The target is the ribonuclease VapC from the Bacteroidota/Chlorobiota group.

Target sequence: MSVRNVVLDSSAWIEYILDGPNAGEYAKALQAPAERIIVPTVCIFEVYRSIERIVSVKEALAVTMSMQTFTVDILSEGRAREAAMISRTHALSTADAVIYATALAHNADLLTQDADFMKLPSVRYFKRSR

Starting nanobody sequence: EVQLVESGGGLVQPGGSLRLSCAASGVTFFVALAGWFRQAPGKGREFVATHVRVLGEIRTNYADSVKGRFTISRDNAGNSVYLQMNSLRAEDTAVYYCLFIVLDPDDVLKSYDYWGQGTQVTVSS

Co-folded model of the target and the binder:
């Protein structure tokens, strides 16, 4: 069995951070070596905005600094073009397309609870309980 | 659609105790943050306490005026929040409102603030 990198989308990160119903599944994935956990910078943006709104600036900074201890993938011009093609092909929003493009570029499984990714290759979908 | 039901208010003597409860009826959504605010006659609504879990650790915050006397807690499921109020004073007289910040079940990047109808606490000899 080949070892694959892991990407959590913003929904998975927020679920993990706020100890939501699926947090345990994401915690298991985050036990992988830090170099195999790829963090797109767009996820840092979305997590910061969400935690800042719900909790505080102090907590938003703390949790996103923790995310930076993994392998951060910046949005390069090449990745942006890949994401644009993916957005059109799979009808994904800009942020979702960037995240999925990043997962593909790193030969990673994308862990998510966003149904927009559910049928895409290399996606591990976790249905969120209501 | 989500309605918060508060209980536990009433009349109590100075130095007494009350335990307020707030439960969401019909909730199937994750409650990220729970809290209590209060409003005394002729005043604005003021912060009392909040409870949130971040990375498995409980974060509680209290207004200085209640620190050491009030304790916020949540049940294991997180759909009920409580405020234990000890050593009550006349200045604690107010309508107490609970607050839930709930994450959208389909998009956790969206959140909604829900407020209860309020429960009266009166501290009088």
């Amino acid at each position: 069995m080949s070892v694959r990198n892991v990407v959590l989308d913003s929904s998975a990160w927020i679920e993990y951070i706020l100890d939501g119903p699926n947090a345990g599944e994401y915690a298991k994935a985050l036990q992988a070596p830090a170099e195999r956990i790829i963090v797109p910078t767009v996820c840092i943006f979305e997590v910061y905005r969400s935690i800042e709104r719900i909790v505080s600036v102090k907590e938003a900074l703390a949790v996103t600094m923790s995310m930076q201890t993994f392998t951060v993938d910046i949005l390069s011009e090449g990745r942006a073009r890949e994401a644009a093609m993916i957005s059109r092909t799979h009808a994904l929003s800009t942020a979702d397309a960037v995240i999925y493009a990043t997962a593909l570029a790193h030969n990673a499984d994308l862990l998510t609870q966003d149904a927009d990714f559910m049928k895409l290759p290399s996606v591990r979908y976790f249905k969120r309980s209501r | 659609e989500v309605q918060l039901v508060e209980s536990g208010g009433g009349l109590v003597q100075p130095g007494g105790s009350l335990r307020l409860s707030c439960a969401a009826s019909g909730v199937t959504f994750f409650v990220a943050l729970a809290g209590w605010f209060r409003q005394a006659p002729g005043k604005g609504r003021e912060f009392v306490a909040t409870h949130v879990r971040v990375l498995g650790e409980i974060r509680t915050n209290y207004a200085d005026s209640v620190k050491g006397r009030f304790t916020i807690s949540r049940d294991n499921a997180g759909n009920s929040v409580y405020l234990q109020m000890n050593s009550l004073r006349a200045e604690d007289t107010a309508v107490y409102y609970c607050l839930f910040i709930v994450l959208d079940p389909d998009d956790v990047l969206k959140s909604y603030d829900y407020w209860g109808q309020g429960t009266q606490v009166t501290v009088s000899s």

All structures and binding outcomes here are computed predictions, not measurements.

The first design makes the edit L33Y in CDR1 (numbering is sequential along each chain), where the binder's Leu33 rests against target Ile54. Predicted affinity decreases, so the starting nanobody remains the parent sequence. Tyr33 still meets Ile54, and binder Leu103 joins it, but binder Leu55 loses target Val63 and binder Val108 loses target Arg128. The larger ring may nudge the other loops out of position.

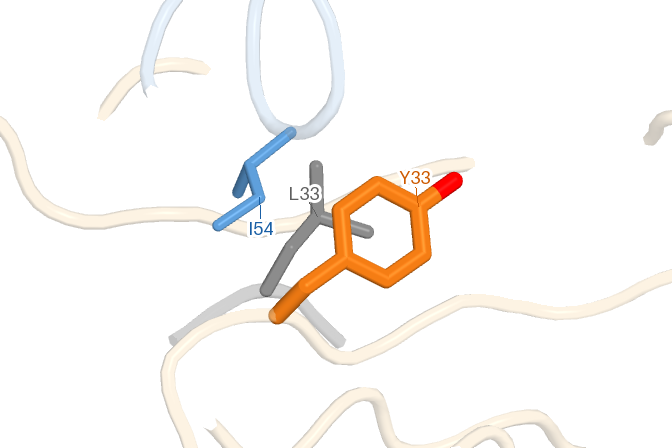
L33Y beside target Ile54, with the old side chain in gray, the new one in orange and the target in blue. Each close-up shows one of several predicted models, with close polar atoms joined by dashes; some don't hold up in repeat predictions, and the text doesn't count them.

V108P changes a CDR3 valine that contacts target Ser11, Ile14 and Arg128. The calculation favors this edit, and it enters the parent sequence. Pro108 lies against target Ser10 and Glu46 in this model. Proline restricts the backbone, which may hold the loop in a shape suited to these helices.

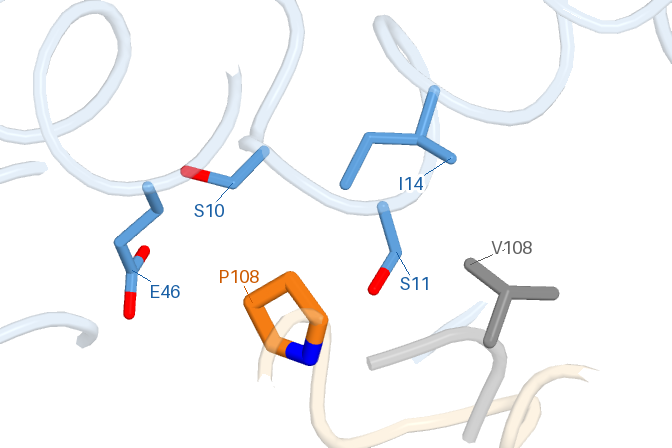
V108P near target Ser10, Ser11, Ile14 and Glu46, with the old binder laid onto the new pose.

In CDR1, F30R replaces a ring that covers target Leu18, Asp19, Gly20 and Pro21. The edit is expected to hurt and is dropped. Arg30 retains only Gly20 and Pro21 and forms no salt bridge with Asp19. A flexible, charged chain probably covers this turn less well than a flat ring.

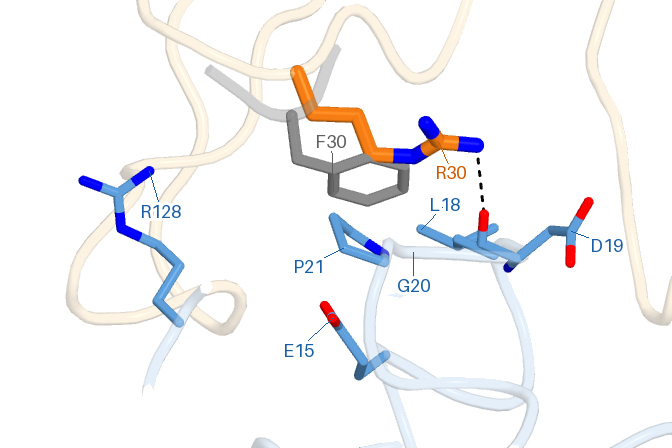
F30R with the target stretch from Leu18 to Pro21.

L33S puts a small polar residue in place of the binder leucine that leans on target Ile54. Predicted affinity increases, and the parent sequence now carries L33S+V108P. Ser33 only grazes Ile54, while binder Pro105 gains a backbone hydrogen bond to target Gln113. The benefit may be indirect, with less bulk here letting CDR3 settle against the target.

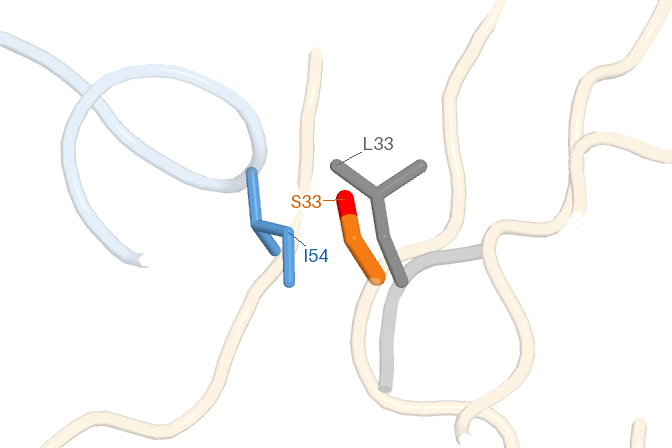
L33S next to target Ile54.

The next design, L109P, alters a CDR3 leucine that sits against target Ser10 and Glu46. It is predicted to be tolerated, with no clear gain or loss, and the parent sequence keeps leucine. Pro109 touches target Ser11 and Ile14 instead, apparently trading one patch for another of similar value.

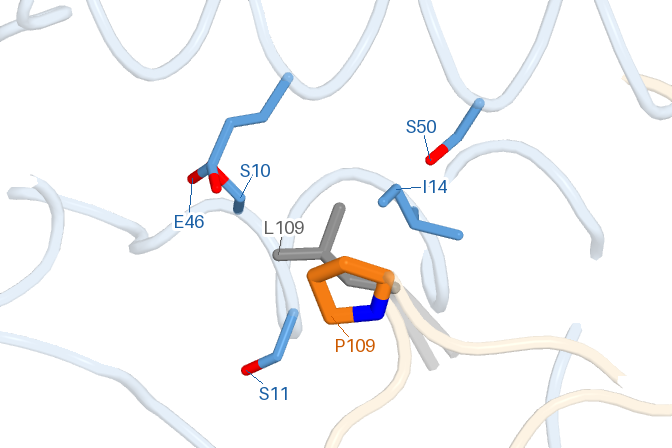
L109P among target Ser10, Ser11, Ile14 and Glu46.

L109M lengthens the same binder side chain beside target Ser10 and Glu46. The calculation disfavors it, so Leu109 stays. Met109 keeps those neighbors and adds target Ile14, but binder Leu103 leaves target Leu18, and binder Pro105 loses its hydrogen bond to target Gln113. Fitting the longer chain may displace other parts of CDR3.

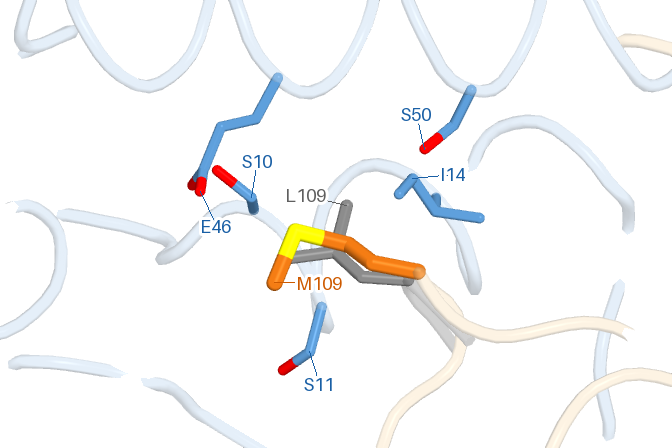
L109M with target Ser10, Ile14 and Glu46.

D107H removes a negative charge in CDR3 that lies close to another on target Asp114. The edit is predicted to be damaging and is set aside. His107 only brushes target Asp114 and Asp116. Binder Leu109 gains target Ile14, but Leu103 loses target Leu18, and the backbone hydrogen bonds from binder Asp104 to target Arg128 and from Pro105 to target Gln113 disappear. Disturbing the loop seems to cost more than easing the repulsion returns.

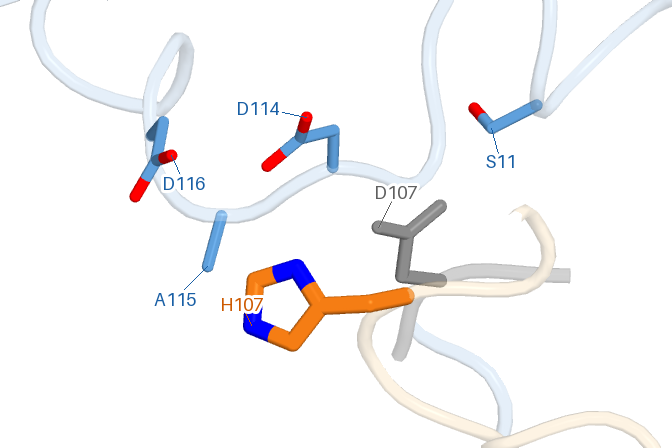
D107H near target Asp114, Ala115 and Asp116.

Binder Pro105 rests on target Arg128 and makes backbone hydrogen bonds to it and to Gln113. With P105F, predicted affinity decreases, and the proline is retained. Phe105 keeps only the hydrogen bond to Arg128. The compact proline ring probably both fits this surface and orients the backbone toward Gln113.

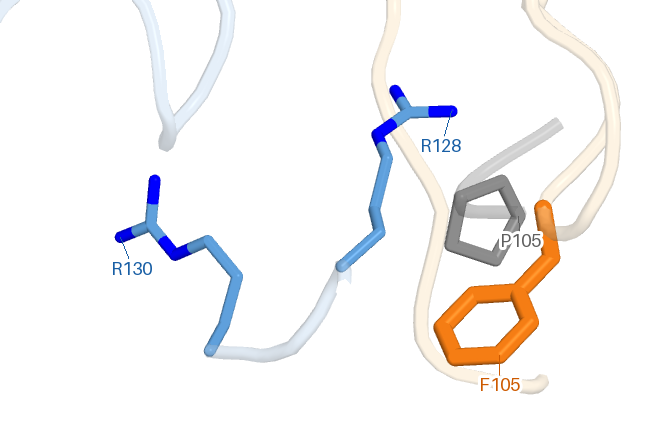
P105F beside target Arg128 and Arg130.

F30S takes away the binder ring that spans target Leu18 through Pro21. The calculation strongly disfavors this design, and Phe30 stays. Ser30 makes a hydrogen bond to target Arg128 but gives up the whole original patch. Taken with the arginine result, this suggests that broad nonpolar coverage is what matters here.

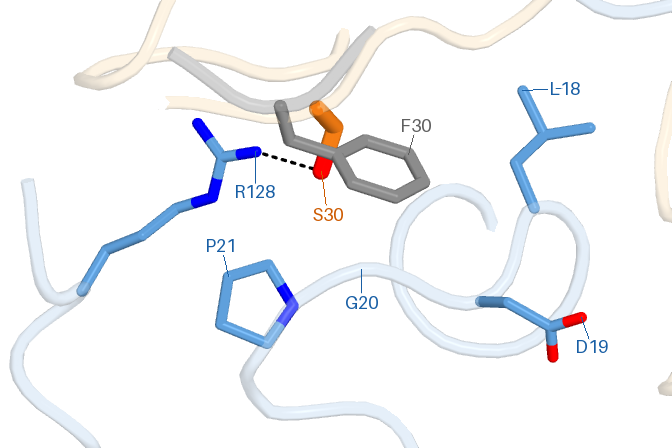
F30S with target Leu18 through Pro21 and Arg128.

I101W enlarges a CDR3 residue that has only glancing contact with target Arg53 and Ile54. Predicted affinity decreases sharply, and the edit is discarded. Trp101 makes fuller contact with Ile54, so the contacts do not explain the loss. The bulky indole may be hard to accommodate near the base of the loop.

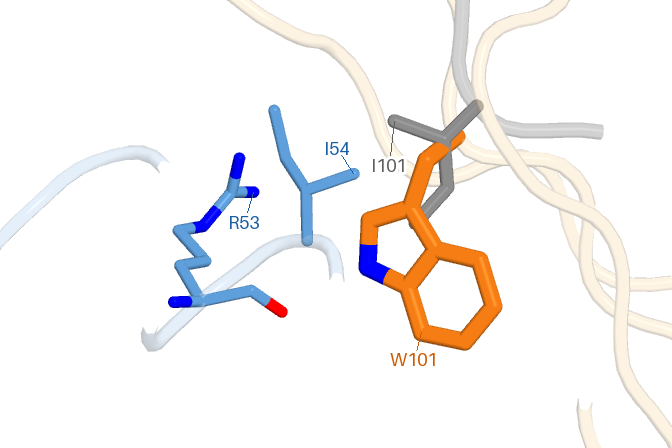
I101W facing target Arg53 and Ile54.

I101Y places a different aromatic at that binder position, on the fringe of target Arg53 and Ile54. It is expected to hurt, and the parent sequence keeps Ile101. Tyr101 touches those residues as lightly as isoleucine does. The contacts again offer no explanation, though both results would fit a site with little room for rings.

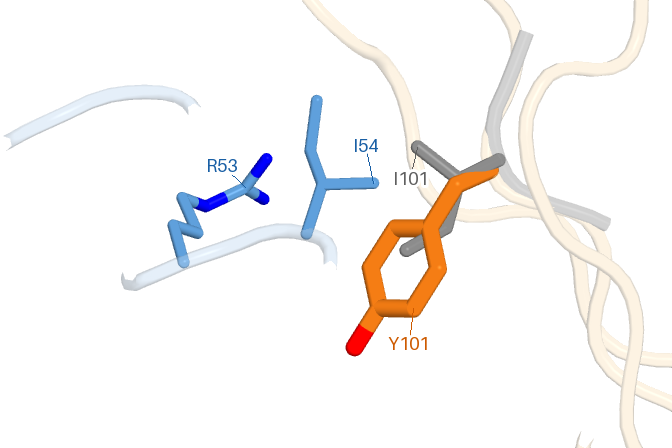
I101Y alongside target Arg53 and Ile54.

D113G removes the CDR3 carboxylate that forms a salt bridge with target Arg53. The change is predicted to be damaging and is not carried forward. Gly113 has no consistent contact with the target. The lost charge pair is the likeliest cause, perhaps together with a looser backbone.

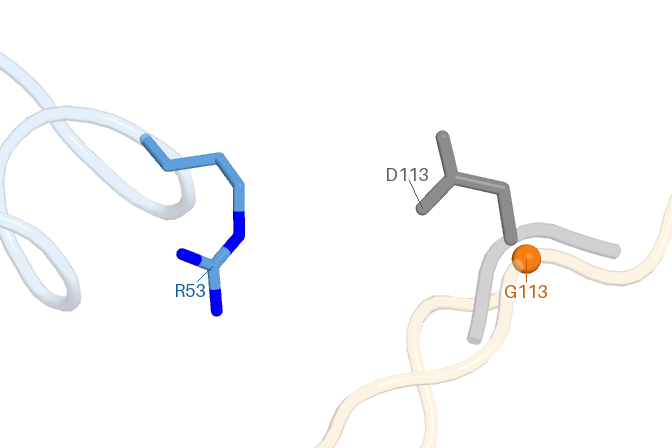
D113G opposite target Arg53.

L109I moves the branch point of the binder side chain that meets target Ser10 and Glu46. Predicted affinity is essentially unchanged, and Leu109 remains. Ile109 holds those contacts and also reaches target Ile14. Since proline and methionine reach it too without benefit, touching Ile14 from this position seems insufficient to improve the design.

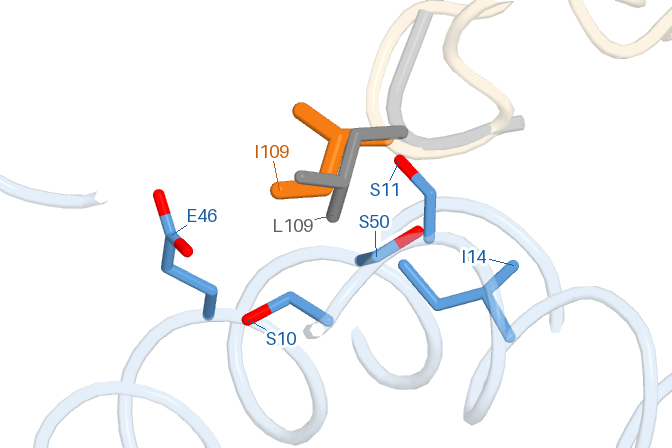
L109I among target Ser10, Ile14 and Glu46.

S33G strips the side chain from the binder serine that skims target Ile54. This is predicted to be highly damaging, so serine is kept. Gly33 makes no lasting target contact, and the hydrogen bond from binder Pro105 to target Gln113 is lost. Position 33 appears to need a small side chain, with glycine perhaps too flexible or too small to support CDR3.

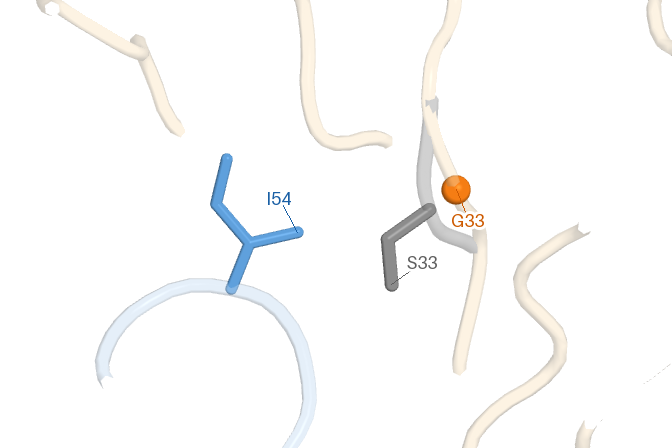
S33G near target Ile54.

In CDR2, L55Q changes a leucine that nestles against target Tyr16 and Ile17 and shares a backbone-to-backbone hydrogen bond with Ile17. The design is disfavored by the calculation and dropped. Gln55 keeps its hold on Ile17 and adds a backbone hydrogen bond to target Asp19, but loses Tyr16. Elsewhere, binder Val54 gains target Glu59, while binder Asp104 loses its hydrogen bond to target Arg128. A polar amide probably suits this hydrophobic patch less well.

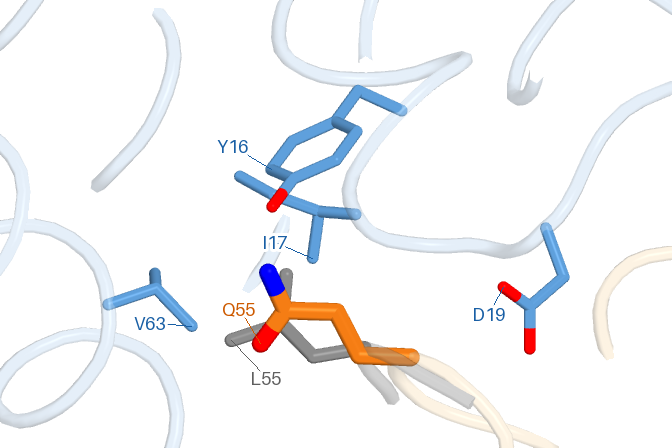
L55Q with target Tyr16, Ile17 and Asp19.

L55R brings a positive charge to the same binder position against target Tyr16 and Ile17. Predicted affinity decreases, leaving the parent sequence as it is. Arg55 preserves those contacts and the backbone hydrogen bond, and binder Val54 again reaches target Glu59. The contacts alone do not account for the decline, but partly burying a charge on a nonpolar surface could.

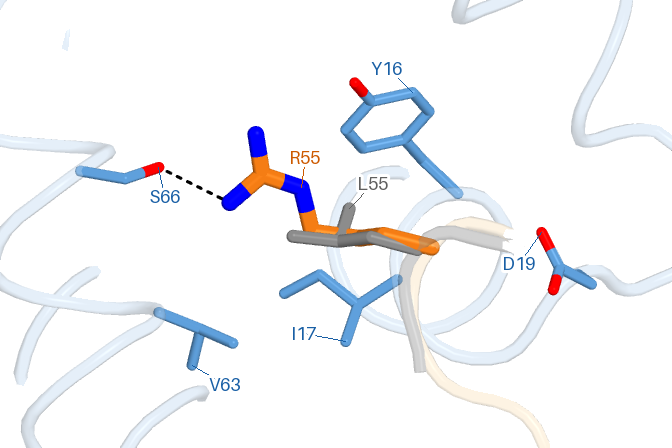
L55R beside target Tyr16 and Ile17.

The best design overall is L33S+V108P. The calculation strongly favors it over the starting nanobody, although confidence in its modeled interface is only moderate.

Final sequence: EVQLVESGGGLVQPGGSLRLSCAASGVTFFVASAGWFRQAPGKGREFVATHVRVLGEIRTNYADSVKGRFTISRDNAGNSVYLQMNSLRAEDTAVYYCLFIVLDPDDPLKSYDYWGQGTQVTVSS

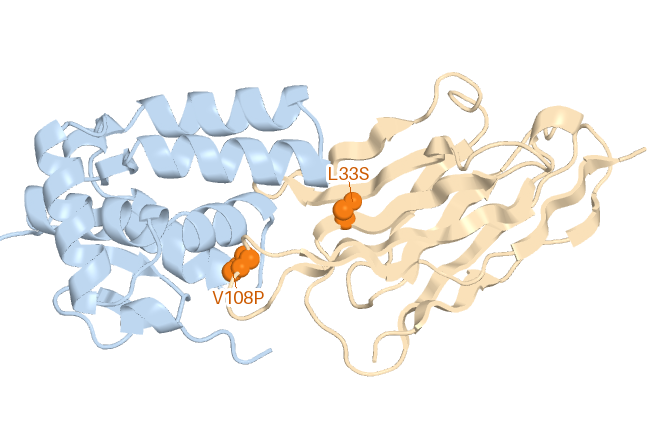
The final complex, with the target in pale blue, the binder in pale orange and the L33S+V108P side chains as orange spheres.

Against this target, the predictions favor nonpolar anchors in CDR1 and CDR2: aromatic Phe30 over target Leu18 through Pro21, and aliphatic Leu55 against target Tyr16 and Ile17. The model also places binder Val52 and Val54 on target Val55, and pairs binder Arg53 with target Asp19 and binder Arg59 with target Glu59, though no edit tests these positions.

In CDR3, the predictions favor Pro105 at target Gln113 and Arg128, an acidic residue at 113 for target Arg53, and Pro108, which in the final model contacts target Ser11, Ile14 and Gln113. Binder position 109 accepts leucine, isoleucine or proline, and position 33 in CDR1 does best with a small serine.

The binder edits they disfavor are tyrosine or glycine at 33, large aromatics at 101 or 105, polar or charged replacements at 30 and 55, histidine at 107, methionine at 109 and glycine at 113. Several of these disturb the backbone hydrogen bonds between CDR3 and target Gln113 or Arg128, so a new local contact is best weighed against what the rest of the loop gives up.